The target, a STAS/SEC14 domain-containing protein from Myxococcia: MGQVLFDEKGKPLMRMTYQGSCDDAEWERHIDQMSEWARRGDRYAVVIDAREVGRVPATQRRGIMDWIKSDREHLRANCAGGALIFTTALQQGLWTAISWVTPSPIPVKVFRDVPAAEAWLRGQLETKMAS

The starting design, a 94-residue minibinder: GLEKALKKLEDMIENLLDSDDEDKIPSLEEISDALKEAIKELSEESGISYSSEDNSPESLFKKLFEIAEKSDNDYIEKYPLLKKMHERYKKANQ

In silico complex, binder last:
């Protein structure tokens, strides 16, 4: 059974961890949590650990695109960046391509490991604060 | 030719967004290769030269749209996903 774990212990570096293939209810719940972070008004960045993600149907991928559109201004205002961590080329391609068709209002970059992702996001937090 | 290259690229993007068939989902490398072909064909058809050292899909999309904007014809207009991406590219570069 799939799930998405949320961890704020490293605030302002937030962490999401995908595990397995989510049903639609769990997928909607995780979108709601992403919305809550974006709308909270606090500055943040997010590590998106997808190394254990399972299958993401097209309808769920469309849901991410719809969320980016609906929260675009909150994301632009509050989120300094997103770092995606994948282990498969298929999943990396699927998640990365969302930003091509629904351009991300924030910087998004793909990594293979958490330390590299966190280092990059700390730099993005410094850049966002300067603007 | 150019229409075949652009239709292939459009179909690949559509599959990334809407296909549940993993065999139809292109890799990032396949997208980059299709972009290079589309850029080459568009450059030849339009007469507009280009240069790029960055082969990332993001950089290649930017290059494709730059050439399309400089050309006398709107080669991308008939491809809904490419058109949408192009409109967003123009807004980002304002």
């Amino acid at each position: 059974m799939g799930q998405v774990l949320f961890d704020e212990k490293g605030k302002p570096l937030m962490r999401m961890t995908y595990q397995g293939s989510c049903d639609d209810a769990e997928w909607e719940r995780h979108i709601d949590q992403m919305s809550e972070w974006a709308r909270r008004g606090d500055r943040y960045a997010v590590v998106i650990d997808a190394r254990e993600v399972g299958r993401v149907p097209a309808t769920q991928r469309r849901g991410i695109m719809d969320w980016i559109k609906s929260d675009r201004e909150h994301l632009r205002a509050n989120c300094a960046g997103g770092a995606l961590i994948f282990t498969t080329a298929l999943q990396q391609g699927l998640w990365t391509a969302i930003s091509w068709v629904t351009p991300s209002p924030i910087p998004v970059k793909v990594f293979r490991d958490v330390p590299a992702a966190e280092a990059w996001l700390r730099g993005q937090l410094e850049t966002k604060m300067a603007s | 030719g150019l229409e075949k290259a652009l239709k292939k690229l459009e179909d690949m993007i559509e599959n990334l967004l809407d296909s549940d068939d993993e065999d139809k989902i292109p890799s990032l490398e396949e997208i980059s290769d299709a972009l290079k072909e589309a850029i080459k064909e568009l450059s030849e058809e339009s007469g507009i030269s280009y240069s790029s050292e960055d082969n990332s899909p993001e950089s290649l999309f930017k290059k494709l749209f730059e050439i399309a904007e400089k050309s006398d014809n709107d080669y991308i207009e008939k491809y809904p996903l490419l058109k949408k991406m192009h409109e967003r590219y123009k807004k980002a570069n304002q």

The site on the target has a hydrophobic stretch, including L90, L94, A97, W100 and V101, and a positively charged patch formed by R55, R61 and R62. Every structure here, and every gain, loss or tie, is estimated by computation rather than measured. Each candidate makes one or more replacements in the baseline, the best binder so far.

Problem: Binder K84, in helix 4, lies near the like-charged K69 of the target. Does K84->R give the target a stronger predicted partner?

Solution: No, a weaker one. The candidate cannot be placed reliably on the target. Arginine keeps the positive charge and adds bulk, so it probably does nothing to relieve the repulsion.

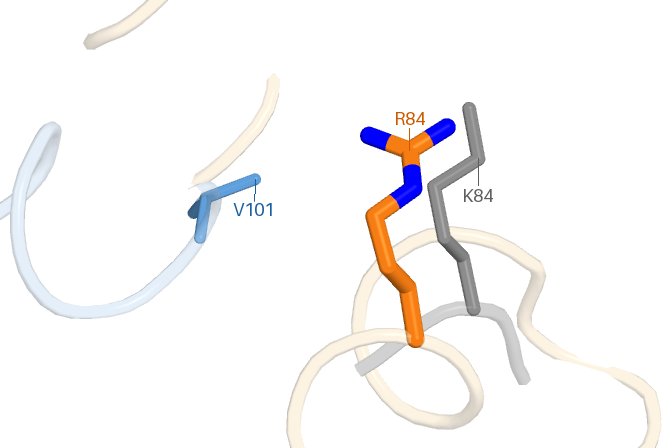
K84->R beside target V101, with the old side chain gray, the new one orange and target residues blue. These views use one predicted model apiece and draw its polar contacts as dashes; a bond that most other predictions lack is treated as absent in the text.

Problem: Binder D20, in the loop after helix 1, rests against target P57 and makes backbone-mediated hydrogen bonds with R55 and A58. Is predicted binding worse or better with D20->K?

Solution: Worse. No dependable arrangement emerges. A long, positive lysine is plausibly a poor substitute for a short acid among the target's arginines.

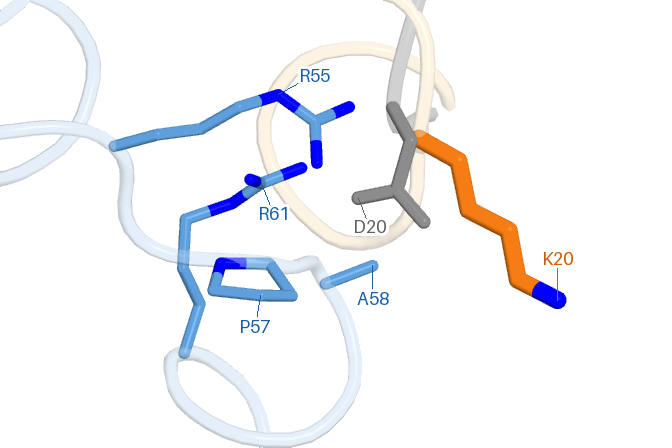
D20->K laid onto the earlier pose, with target R55, P57, A58 and R61.

Problem: Binder L28, in helix 2, lies against target Q92, G93, T96 and W100. Any predicted binding penalty from L28->Y?

Solution: Yes, a penalty. The new contacts are uncertain, but tyrosine's ring and hydroxyl may fit poorly so close to the target's helix.

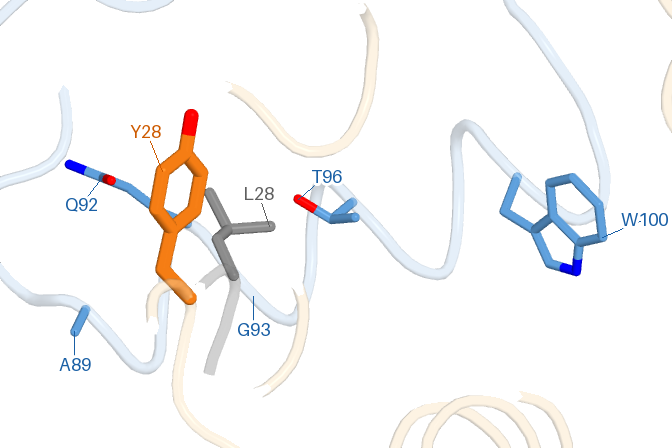
L28->Y with target A89, Q92, G93, T96 and W100.

Problem: Take the same leucine, still covering that patch beside target W100. Is the binder expected to bind better with L28->K?

Solution: No, worse. Again the placement is unresolved. Both replacements add length and polarity, which suggests a preference for a compact, nonpolar side chain. The starting design remains the baseline.

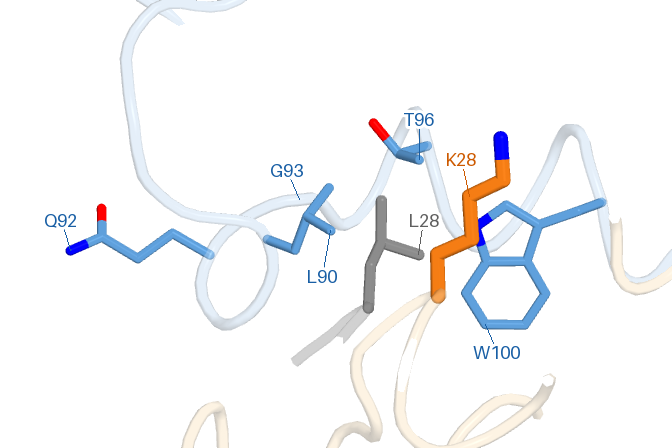
L28->K with target L90, Q92, G93, T96 and W100.

Problem: Binder D18, at the end of helix 1, forms a salt bridge with target R62. Does D18->E strengthen or weaken the modelled complex?

Solution: It strengthens it greatly, and E18 enters the baseline. Yet the glutamate only grazes target A58, R61 and R62, while binder L17 trades target M65 for A97. The longer acid may let the helix settle differently while keeping a favorable charge, but these contacts hardly explain so large a gain.

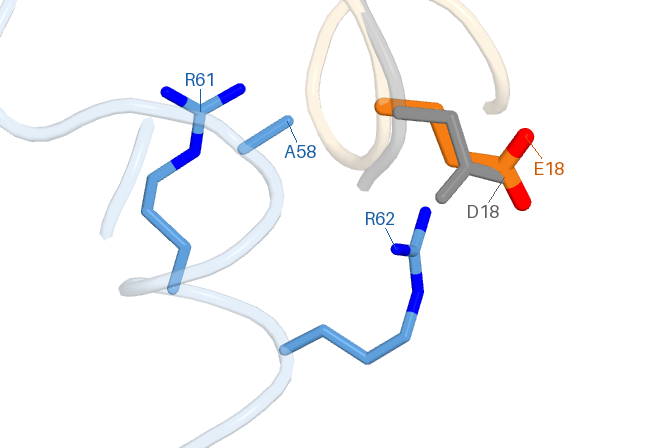
D18->E with target A58, R61 and R62.

Problem: Binder E18 now sits at the fringe of target A58, R61 and R62. Can you tell whether E18->R makes this a weaker binder in the prediction?

Solution: Yes, a far weaker one, with no trustworthy placement. The charge reversal probably sets arginine against arginines. Charges act at a distance, so even a residue in light contact can matter.

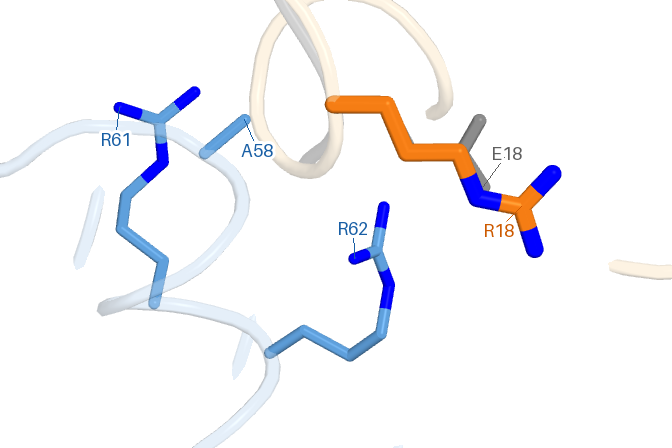
E18->R with target A58, R61 and R62.

Problem: Binder E18 skims target R61 and R62, loop residue E22 touches target L90, and F61 in helix 3 meets target W100. Does E18->D + E22->D + F61->Y give the target a stronger predicted partner?

Solution: No, a weaker one. Binder D18 and D22 form salt bridges with target R62 and R55, respectively, and Y61 stays against W100. Other contacts appear, but binder L16, D20 and I25 lose their packing with target W100, P57 and L94. Those losses may outweigh the bridges, though no single replacement can be blamed.

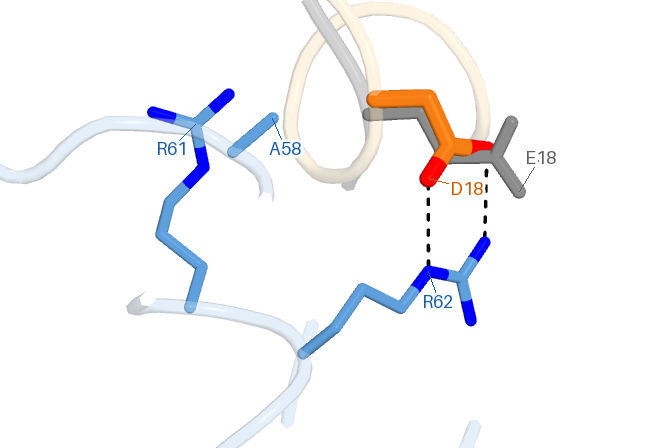
E18->D with target A58, R61 and R62.

Problem: In the baseline, binder R88 in helix 4 leans on target P103. Is computed binding worse or better with R88->N?

Solution: Much better, and N88 is carried forward. It keeps the P103 contact and hydrogen-bonds to the backbone of target W100 and V101. A short, neutral amide seems to have the reach to pair with this exposed backbone, without bringing a charge near target K69.

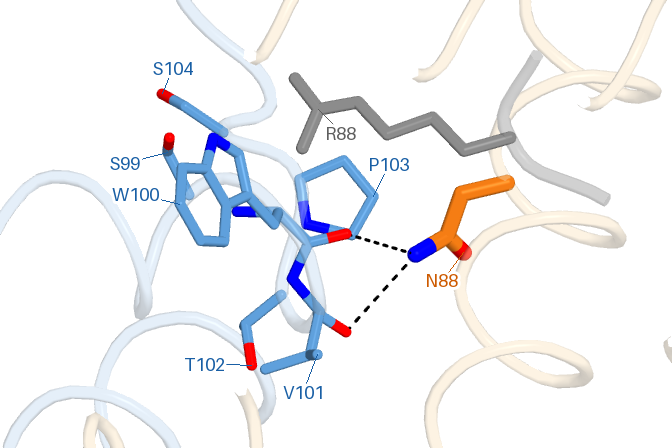
R88->N with target S99, W100, V101, T102, P103 and S104.

Problem: Binder I25, in the loop before helix 2, nestles against target L90 and L94. Any computed cost to binding from I25->F?

Solution: Yes, a cost. Phenylalanine touches the same leucines, and binder L17 reaches target I98. However, binder L16 and L28 leave target W100, and D20 loses a salt bridge it has acquired with target R61. In this baseline, accommodating the ring may disturb more than it adds.

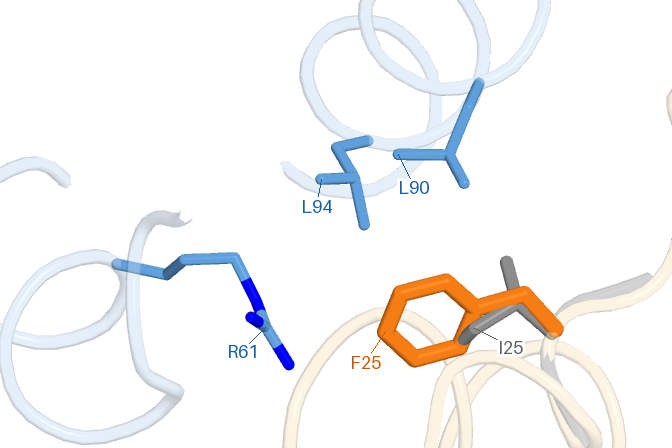
I25->F with target R61, L90 and L94.

Problem: Binder D20 holds that bridge to target R61, along with its contacts to R55, P57 and A58. Is the binder predicted to bind better with D20->Y?

Solution: No, far worse. The complex has no clear geometry. Tyrosine removes the charge and probably crowds a spot suited to a small hydrogen-bond acceptor.

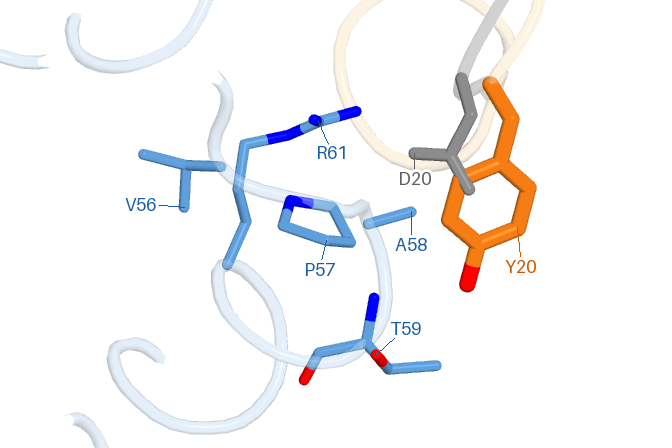
D20->Y laid onto the earlier pose, with target V56, P57, A58, T59 and R61.

Problem: Consider the same aspartate, among target R55, P57, A58 and R61. Does D20->E strengthen or weaken the modelled complex?

Solution: It weakens it sharply. Glutamate retains the hydrogen bonds and touches target P57 and A58, but lacks the R61 bridge. Charge alone is evidently insufficient. Together with lysine and tyrosine, this suggests that aspartate's short reach matters.

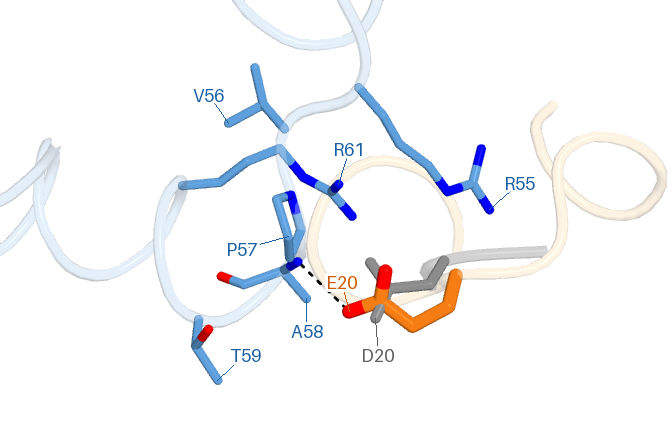
D20->E with target R55, V56, P57, A58, T59 and R61.

Problem: The ring of binder F61 lies against target W100. Would you expect F61->I to make this a weaker binder?

Solution: Yes, it is predicted to be much weaker. Isoleucine still meets W100, binder L35 joins it, and L17 gains target M65 and I98. But W100 loses its packing with binder L16 and L28 and its hydrogen bond with binder E58. This particular rearrangement may seat the tryptophan less well.

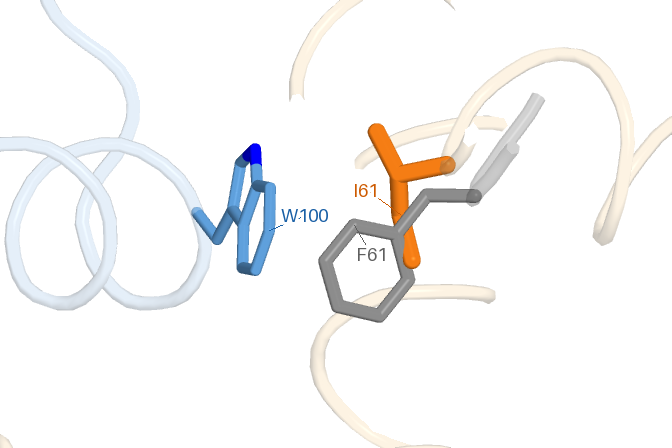
F61->I with target W100.

Problem: Binder K84 now just brushes target V101. Does K84->Y offer the target a stronger predicted partner than the baseline?

Solution: No, a far weaker one. Tyrosine makes fuller contact with V101, but the hydrogen bond from binder E58 to target W100 disappears. Since arginine also fares worse, extra bulk here may unsettle the fit.

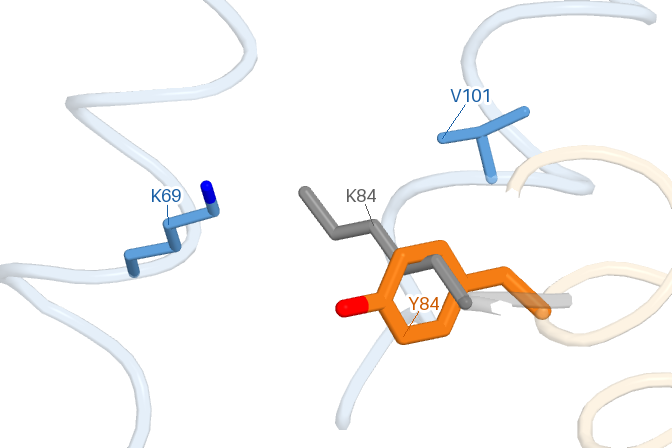
K84->Y with target K69 and V101.

Problem: Binder L16, L17 and S19 all hydrogen-bond to target R61 through their backbones. The two leucines, in helix 1, together cover target G93, L94, A97, W100 and V101. Is predicted binding worse or better with L16->I + L17->Y + S19->M?

Solution: Far worse, and the binder finds no convincing position. Reshaping both leucines could spoil the packing that aligns the backbone with R61, but the three effects cannot be separated.

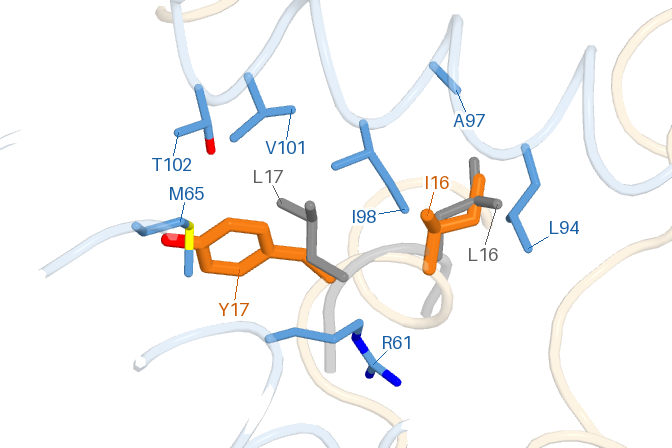
L16->I + L17->Y with target R61, M65, L94, A97, I98, V101 and T102.

Problem: Binder I25 touches target L90 and L94, F61 touches target W100, and K83 in helix 4 has no lasting target contact. Any predicted binding penalty from I25->F + F61->V + K83->S?

Solution: None; it is a gain, and all three join the baseline. F25 and V61 keep their predecessors' partners, and S83 stays off the interface. Binder I13 gains target W100, and L17 gains target M65 and I98. The losses seen with I25->F alone recur, so the contacts do not readily explain the reversal. Perhaps the small valine helps the binder accommodate the new ring, but serine could also contribute.

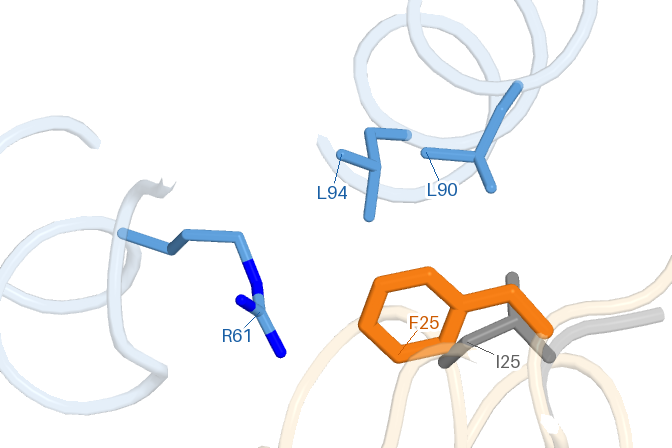
I25->F with target R61, L90 and L94.

Problem: Binder N88 hydrogen-bonds to the backbone of target W100 and V101 and touches P103. Is the binder expected to bind better with N88->D?

Solution: No, much worse. Aspartate forms a salt bridge with target K69 instead, and the binder shifts. Its L16 and L17 lose target G93, L94 and A97, while L17 and F25 meet target R62 and R61. Unlike asparagine, a charged aspartate cannot donate hydrogen bonds to backbone carbonyls, which probably costs the binder an anchor.

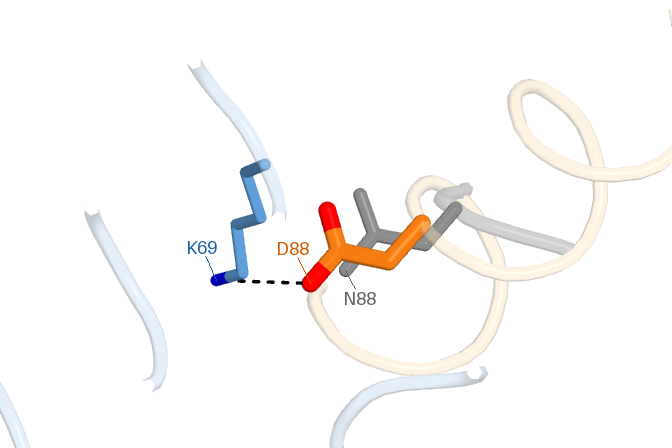
N88->D with target K69, the old binder laid onto the new pose.

Problem: Binder K63, in helix 3, has no consistent contact with the target. Does K63->R strengthen or weaken the modelled complex?

Solution: Neither to any real degree, so the baseline keeps K63. Arginine also stays clear of the target, although binder M85 loses contact with target V101. Keeping the same charge away from the interface plausibly changes little.

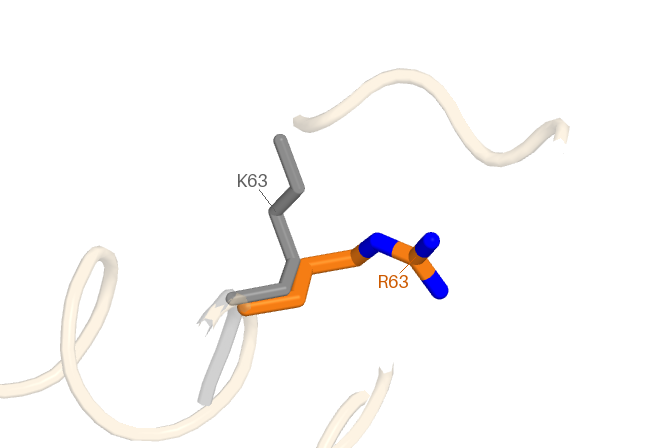
K63->R, with no target residue near enough to be drawn.

The best design overall carries D18->E + I25->F + F61->V + K83->S + R88->N. It is predicted to bind far better than the start, and its interface is modelled with confidence.

Its sequence: GLEKALKKLEDMIENLLESDDEDKFPSLEEISDALKEAIKELSEESGISYSSEDNSPESLVKKLFEIAEKSDNDYIEKYPLLSKMHENYKKANQ

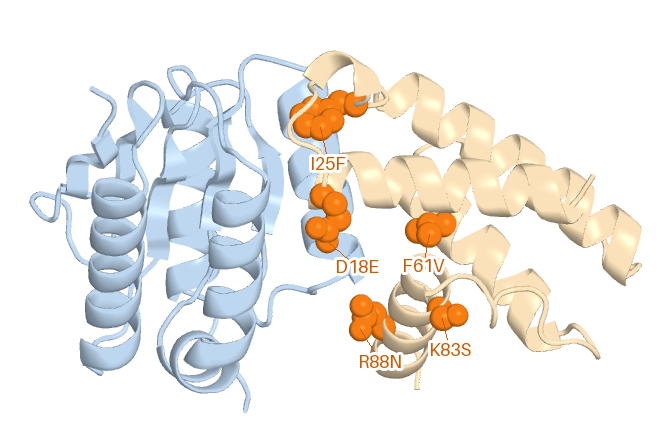
The whole final complex, with the target pale blue, the binder pale orange and side chains that differ from the start as orange spheres.

What, then, does this target want from a binder? Over its hydrophobic stretch, the predictions favor nonpolar side chains. Binder L16 and L17 cover the surface around target A97, L28 sits over Q92 and G93, and binder I13, I31, P57, V61 and M85 surround target W100. Binder F25 suits target L90 and L94, but is favored only in the company of V61 and S83.

At the target's arginine patch, the predictions favor acids of particular lengths: glutamate at binder position 18, which bridges to target R62 in the final model, and aspartate at 20. The backbones of binder L16 and S19 hold target R61. At binder position 88, they favor a neutral amide that can hydrogen-bond to the backbone of target W100 and V101.

They disfavor positive charge at binder positions 18 and 20, longer or more polar side chains at 28, added bulk at 84, and salt bridges gained at the expense of hydrophobic packing or backbone hydrogen bonds.